Designing a nanobody against ribonuclease VapC

The target is ribonuclease VapC from Microbacteriaceae: MIIVDTNVWSESLRPQPDQAVLAWLREQHREAHLAVTTVHELQFGVLNMPEGARKESLERAVSRMLVQLAPRVISYDYAAAIAHAELRHHARETGRAISSEDGQILAIAALNGASIATRNVRDFDGFGVPIVNPWEAS

The starting nanobody, numbered sequentially along its chain, is: DVQLQESGGGLVQAGGSLRLSCAASGSVDSIIAMGWWRQAPGKEREFVARILPGRYTVLADSVKGRFTISIDSAENTLALQMNRLKPEDTAVYYCFAGSRRNYWGQGTQVTVSS

The predicted pose of the binder on its target:
């Protein structure tokens, strides 16, 4: 199981996406999942766009993607919230911080025995979850 | 920096038991989480077990009820107790730790004969 971060999914929605990332997503299609946090980030990102044709086009694309990915969404449940709090607390005691969104994704991945696919390796490194960067996967 | 050294691997008959150890050294006070991954020949690495802060344990479905993960009394030594071993458990077992970065051990071979 691989929890695919928002920036990887967002790449597939760009007008000219990185072909290595698209190839990686196709190769990993059986293992690729997403945290419910990514659903929120994709939807909120579209809602924040200026009104116009670009927003309408991206709304349709995100809606289709989320319908297709619905069976692969992993919830931020009670166990994830407890694990997230413990990870965040311990990280603070060792001089580290993590955003709420990244912490949710991290806790979900940790509880499901998953790795994380992201462009932002530094944001997730050192929390005991394996990380893949699809832009640099070779 | 953290260094991880696995030990306790070997050959065992099906139904037997082994105890793996992973000794952590270096900047061990900054370790957030530790766990075990394994790789069978011709397969990708798969998750086995993890301990999170607050002593939350997570086990892969394939090993639940058979394997137990713990931190030994020394606090810097992770253990994996493997009971009722099956031939499918044959793999190289890697210790994995999160600190300021993620660290892998060198691996220890476990072979379960039928």
């Amino acid at each position: 199981m691989i929890i695919v971060d928002t920036n990887v999914w967002s790449e597939s929605l760009r007008p000219q996406p990185d072909q290595a990332v698209l190839a990686w997503l196709r190769e990993q299609h059986r293992e690729a999942h997403l945290a419910v946090t990514t659903v929120h980030e994709l939807q909120f990102g579209v809602l924040n766009m200026p009104e116009g044709a670009r927003k309408e086009s991206l709304e349709r694309a995100v809606s289709r993607m989320l319908v297709q990915l619905a069976p692969r969404v992993i919830s931020y449940d009670y166990a994830a919230a407890i694990a997230h709090a413990e990870l965040r607390h311990h990280a603070r005691e060792t001089g580290r911080a993590i955003s709420s969104e990244d912490g949710q994704i991290l806790a979900i991945a940790a509880l499901n025995g998953a790795s994380i696919a992201t462009r932002n390796v530094r944001d997730f490194d050192g929390f005991g979850v394996p990380i893949v960067n699809p832009w640099e996967a070779s | 920096d953290v260094q991880l050294q696995e030990s306790g691997g070997g050959l065992v008959q099906a139904g037997g038991s082994l105890r793996l150890s992973c000794a952590a050294s270096g900047s061990v006070d900054s370790i957030i989480a530790m766990g075990w991954w394994r790789q069978a020949p011709g397969k990708e690495r798969e998750f086995v077990a993890r301990i999170l802060p607050g002593r939350y344990t997570v086990l892969a479905d394939s090993v639940k009820g058979r394997f137990t993960i713990s931190i030994d009394s020394a606090e810097n030594t992770l253990a994996l107790q493997m009971n009722r071993l099956k031939p499918e458990d044959t793999a190289v077992y890697y210790c994995f730790a999160g600190s300021r970065r993620n660290y892998w051990g060198q691996g220890t071979q476990v072979t379960v004969s039928s």

All structures and binding effects here are computed rather than measured.

What is the predicted effect of L52T with N102R on binding? Negative, and strongly so. In the starting binder, our first template, Leu52 rests against the target's Ala110, while Asn102 hydrogen-bonds to Asp125 and to the backbone of Gly126, Gly128 and Val129 in a target loop. The new design cannot be placed reliably on the target. Arginine may be too long to reproduce asparagine's bonds, but either mutation could be responsible.

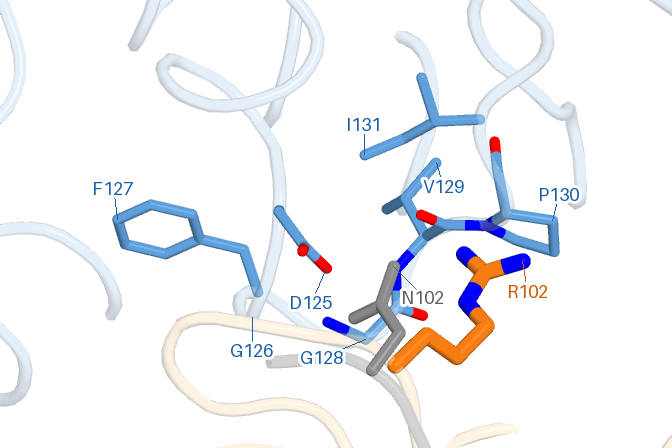
N102R is overlaid on the template's pose, with the old side chain gray, the new one orange and target residues Asp125 to Ile131 blue. These views use one predicted model apiece and draw its polar contacts as dashes; some don't hold up in repeat predictions, and the text doesn't count them.

What do G54H and S99P do to the binder's expected affinity? They lower it sharply. The binder's Gly54 only grazes the target's Glu86, but its Ser99 makes backbone hydrogen bonds to the target's Arg96 and Gly126. No dependable complex emerges for this design. Proline restricts the backbone and lacks an amide hydrogen, which could disturb those bonds, although the histidine may also contribute.

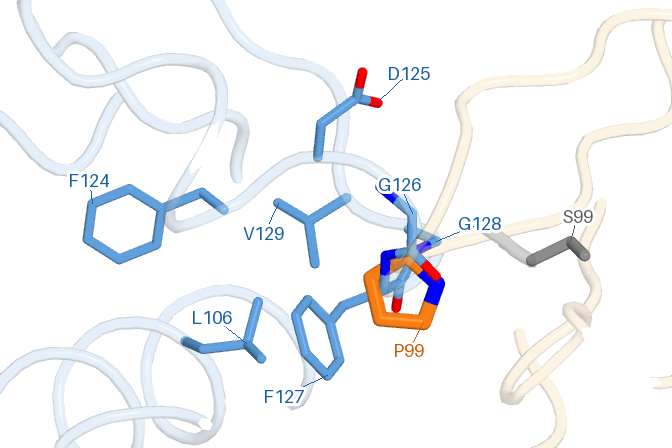
S99P is overlaid on the template's pose beside target residues Phe124 to Val129.

Is predicted binding lower or higher after R50E? Higher. The binder's Arg50 lies against the target's Ala110 and hydrogen-bonds to the backbone of Ala110 and Gly128, whereas Glu50 merely brushes Gly128. Losing contacts does not explain a gain; perhaps fitting a long, positive side chain here costs more than its bonds repay. This design becomes the template.

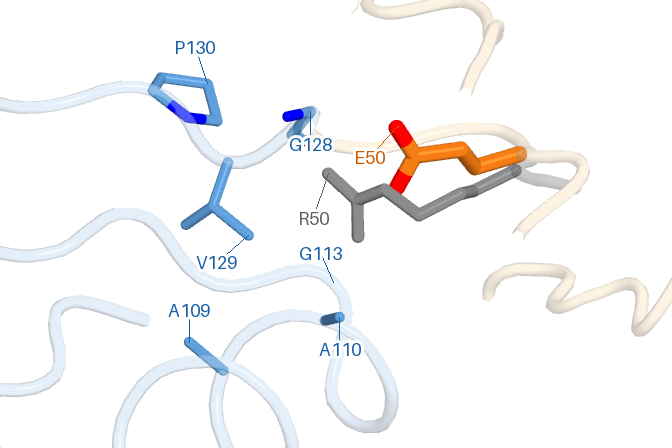
R50E is shown near the target's Ala110 and Gly128.

Suppose we can afford only designs predicted to improve binding. Does P53A with V58T qualify? It does; modelled binding goes up. The binder's Pro53 touches Glu86, Leu87 and His90 on a target helix, and Ala53 retains only Glu86. Thr58 largely gives up valine's contact with the target's Leu111. Meanwhile, the binder's Leu52 moves from the target's Ala110 to Ala83, and Tyr56 from Leu111 to Ile82 and Glu86. The binder's CDR2 loop seems to settle differently against the helix, though neither mutation can take sole credit. Both join the template.

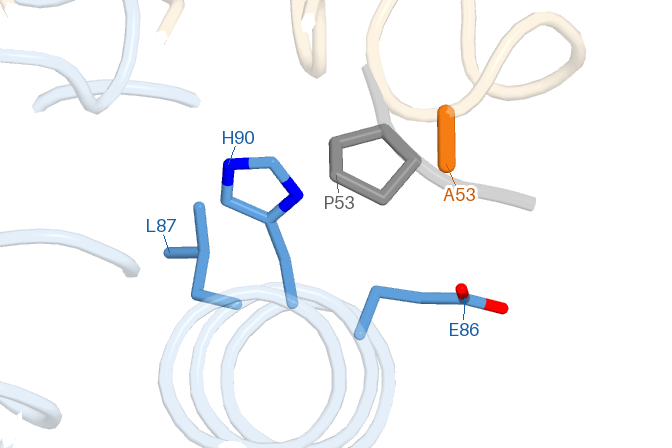
P53A is shown against the target's Glu86, Leu87 and His90.

What is the computed effect of L52Q on binding? Strongly negative. The template's Leu52 sits against the target's Ala83, and with glutamine there is no trustworthy bound arrangement. Since the two side chains are similar in size, the likely problem is a polar amide on a nonpolar patch.

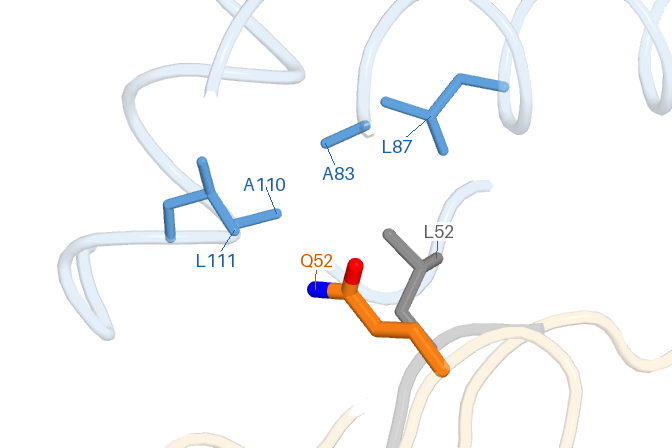
L52Q is overlaid on the template's pose near the target's Ala83, Leu87, Ala110 and Leu111.

What do E50S and F96I do to predicted affinity? They raise it. Binder position 50 hardly meets the target with either side chain. At 96, isoleucine keeps phenylalanine's contacts with the target's Gly128 and Pro130 but loses Val129. The binder's Trp37 now reaches the target's Gly113 and Ser115, and its Asn102 nestles against Gly128. Smaller side chains may let their neighbours fit more closely. The pair is carried forward together into the template.

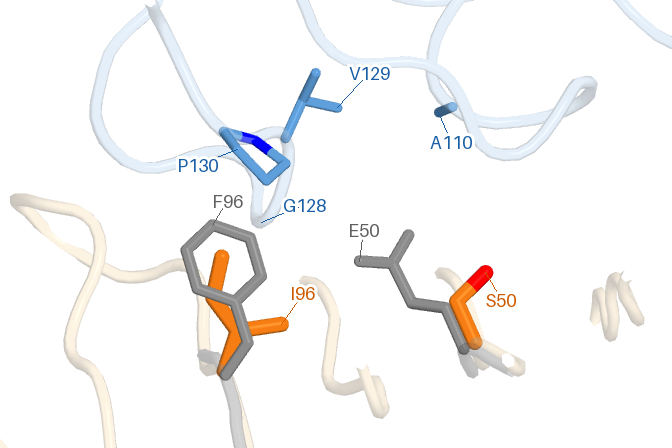
F96I and E50S are shown with the target's Ala110, Gly128, Val129 and Pro130.

Is modelled binding lower or higher after I32T and R100L? Much lower. The binder's Ile32 spans the target's His90 and Phe127, while Thr32 holds only His90. Binder position 100 skims the target loop before and after. Lost nonpolar contact with Phe127 is a plausible cause, though the pairing leaves that unproven.

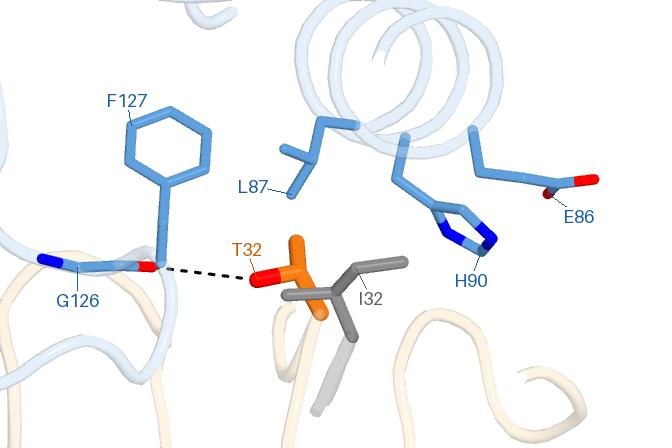
I32T is shown beside the target's His90 and Phe127.

If our budget covers only predicted improvements, does S30A with S50A qualify? It doesn't; expected binding is essentially flat. Binder residue 30 bonds to the target's His90 through its backbone, which alanine preserves. Residue 50 loses only a faint touch on the target's Ala110. Neither serine hydroxyl appears important, and the template stays as it is.

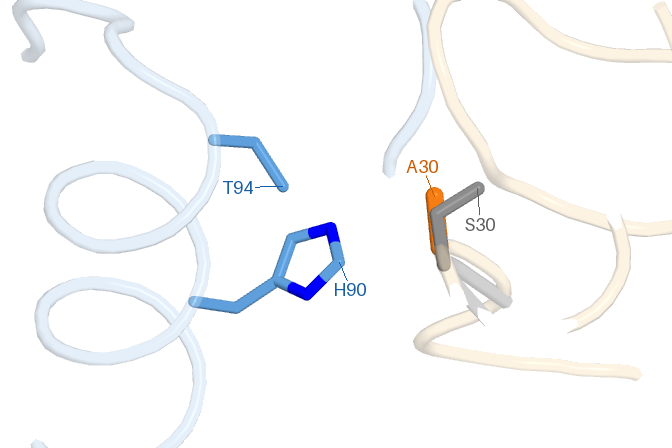
S30A is shown near the target's His90 and Thr94.

What is the modelled effect of I32S with R100D on binding? Negative. The binder's Ser32 stays against the target's His90 and adds hydrogen bonds to His90 and Gly126, but loses isoleucine's contact with Phe127. The binder's Ser99 also gains a bond to the target's Arg96. Asp100, as peripheral as the arginine it replaces, brings negative charge near the target's Asp125. The added bonds apparently cannot offset the lost packing, the change in charge, or both.

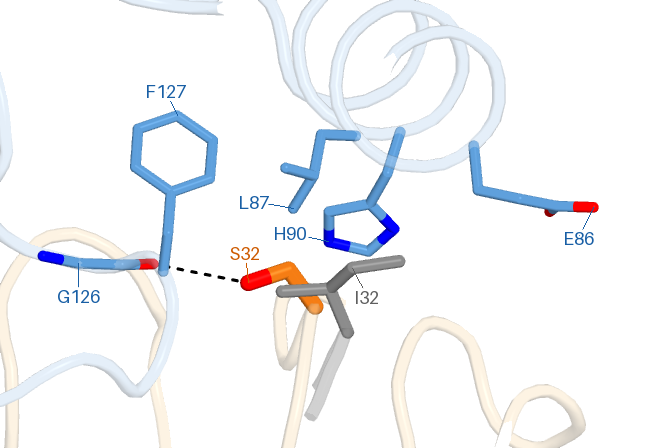
I32S is shown with the target's His90, Gly126 and Phe127.

What does G98L do to computed affinity? It lowers it greatly. The binder's Gly98 lies just within reach of the target's Gly126, Phe127 and Gly128, and the leucine design finds no convincing placement. There may be no room for a side chain, or the binder's loop may need a backbone shape that glycine allows.

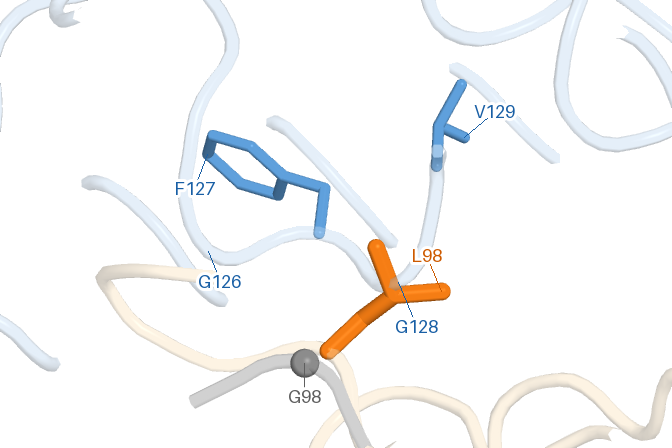
G98L is overlaid on the template's pose beside target residues Gly126 to Val129.

Should we expect lower or higher binding after I32V and I96N? Far lower, by prediction. In the template, Ile32 meets the target's His90 and Phe127, and Ile96 meets Gly128 and Pro130. The new complex is too uncertain to read. Shortening one nonpolar side chain and making the other polar could weaken both patches, but their shares cannot be separated.

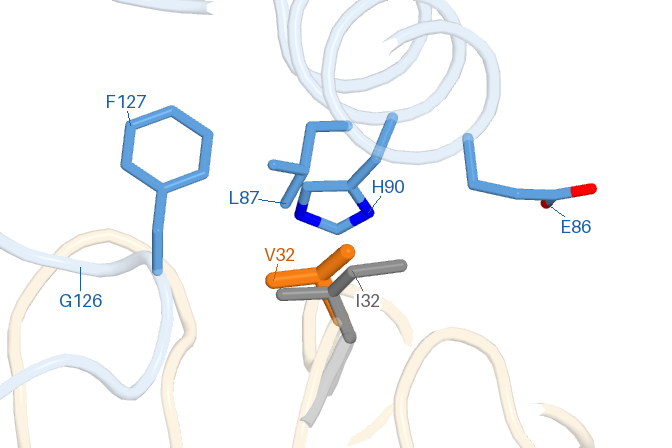
I32V is shown near the target's Leu87, His90 and Phe127.

Would S30Y with G98S earn a place in a budget reserved for predicted gains? No; computed binding falls steeply. The template's Ser30 makes a backbone bond to the target's His90, and its Gly98 borders the loop around Phe127. This design yields no reliable complex. Even serine may be too much at 98, consistent with the leucine result, though the bulky tyrosine could also be at fault.

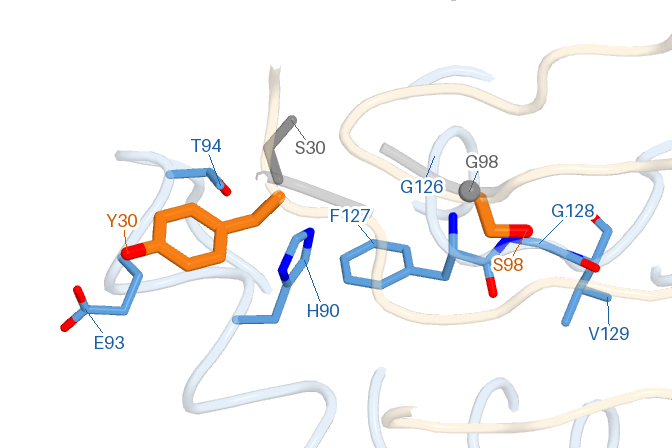
G98S and S30Y are overlaid on the template's pose near the target's His90, Thr94 and Gly126 to Val129.

What is the predicted effect of R100F with R101W on binding? Heavily negative. Both binder arginines make only glancing contact around the target's Asp125 and Gly126, and the aromatic design has no well-defined docking. Such light contacts do not explain the loss. Positive charge near Asp125 may help, or the rings may distort the binder's CDR3 loop.

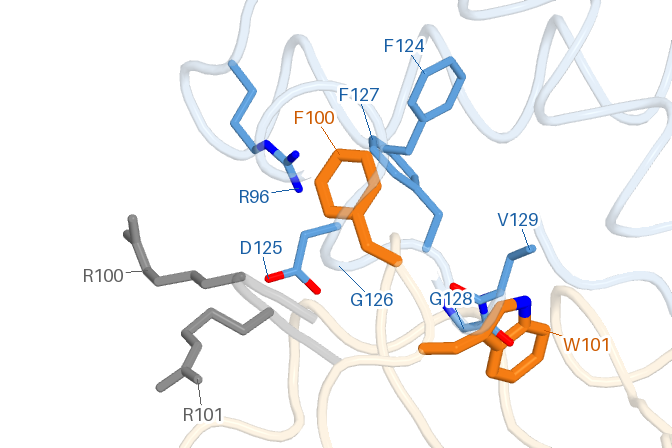
R100F and R101W are overlaid on the template's pose near the target's Arg96, Asp125 and Gly126.

What do L52I and R100S do to expected affinity? They lower it. Compared with leucine, the binder's Ile52 keeps the target's Leu87 but trades Ala83 for Ala110, while position 100 stays marginal. The binder's Ile32 gains contact with the target's Ala91 and its Ser99 bonds to Arg96, but its Asn102 loses packing against Gly128. These mixed changes point to no single cause.

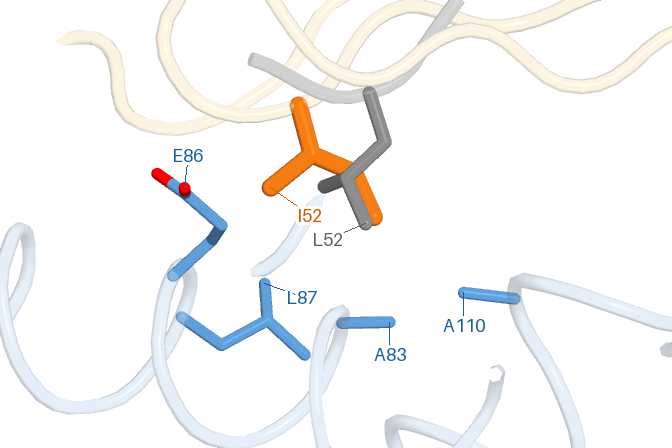
L52I is shown among the target's Ala83, Glu86, Leu87 and Ala110.

Is computed binding lower or higher after S30G and R101Y? Much lower. The template's Ser30 bonds through its backbone to the target's His90, and its Arg101 brushes Asp125 and Gly126. The new design cannot be positioned with confidence. Glycine could make the same bond, so added flexibility or the loss of arginine's charge are only guesses.

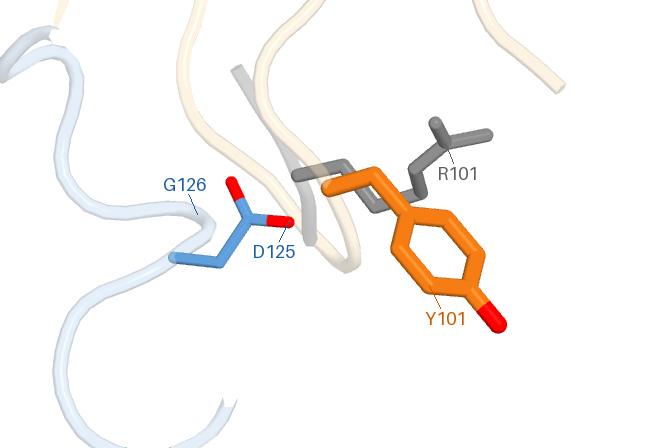
R101Y is shown beside the target's Asp125 and Gly126.

The best design overall carries R50S, P53A, V58T and F96I, and is predicted to bind far better than the starting nanobody: DVQLQESGGGLVQAGGSLRLSCAASGSVDSIIAMGWWRQAPGKEREFVASILAGRYTTLADSVKGRFTISIDSAENTLALQMNRLKPEDTAVYYCIAGSRRNYWGQGTQVTVSS

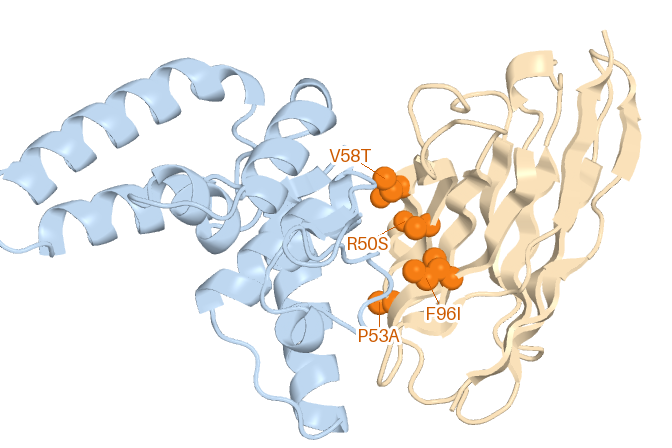
The final complex shows the target in pale blue and the binder in pale orange, with the side chains of R50S, P53A, V58T and F96I as orange spheres.

So what does this target want from a binder? Along the target helix from Ile82 to His90, the predictions favor mostly nonpolar packing: the binder's Leu52 on Ala83 and Leu87, Ala53 on Glu86, Tyr56 on Ile82 and Glu86, and Ile32 bridging His90 and the loop residue Phe127. The binder's Arg55 adds a salt bridge to Glu86, and its residue 30 a backbone bond to His90.

Along the target loop from Asp125 to Pro130, they favor hydrogen bonds to the backbone from the binder's Asn102 and Ser99, with its Ile96, Trp37 and Trp104 gathered around Pro130 and its Phe47 on nearby Gly113. They also favor a small residue at binder position 50 and glycine at 98. The clearest things to avoid are arginine at 50, glutamine at 52 and bulk at 98. On the weaker evidence of paired mutations, the predictions also discourage shrinking Ile32, making 96 polar, putting proline at 99, and replacing Arg100, Arg101 or Asn102.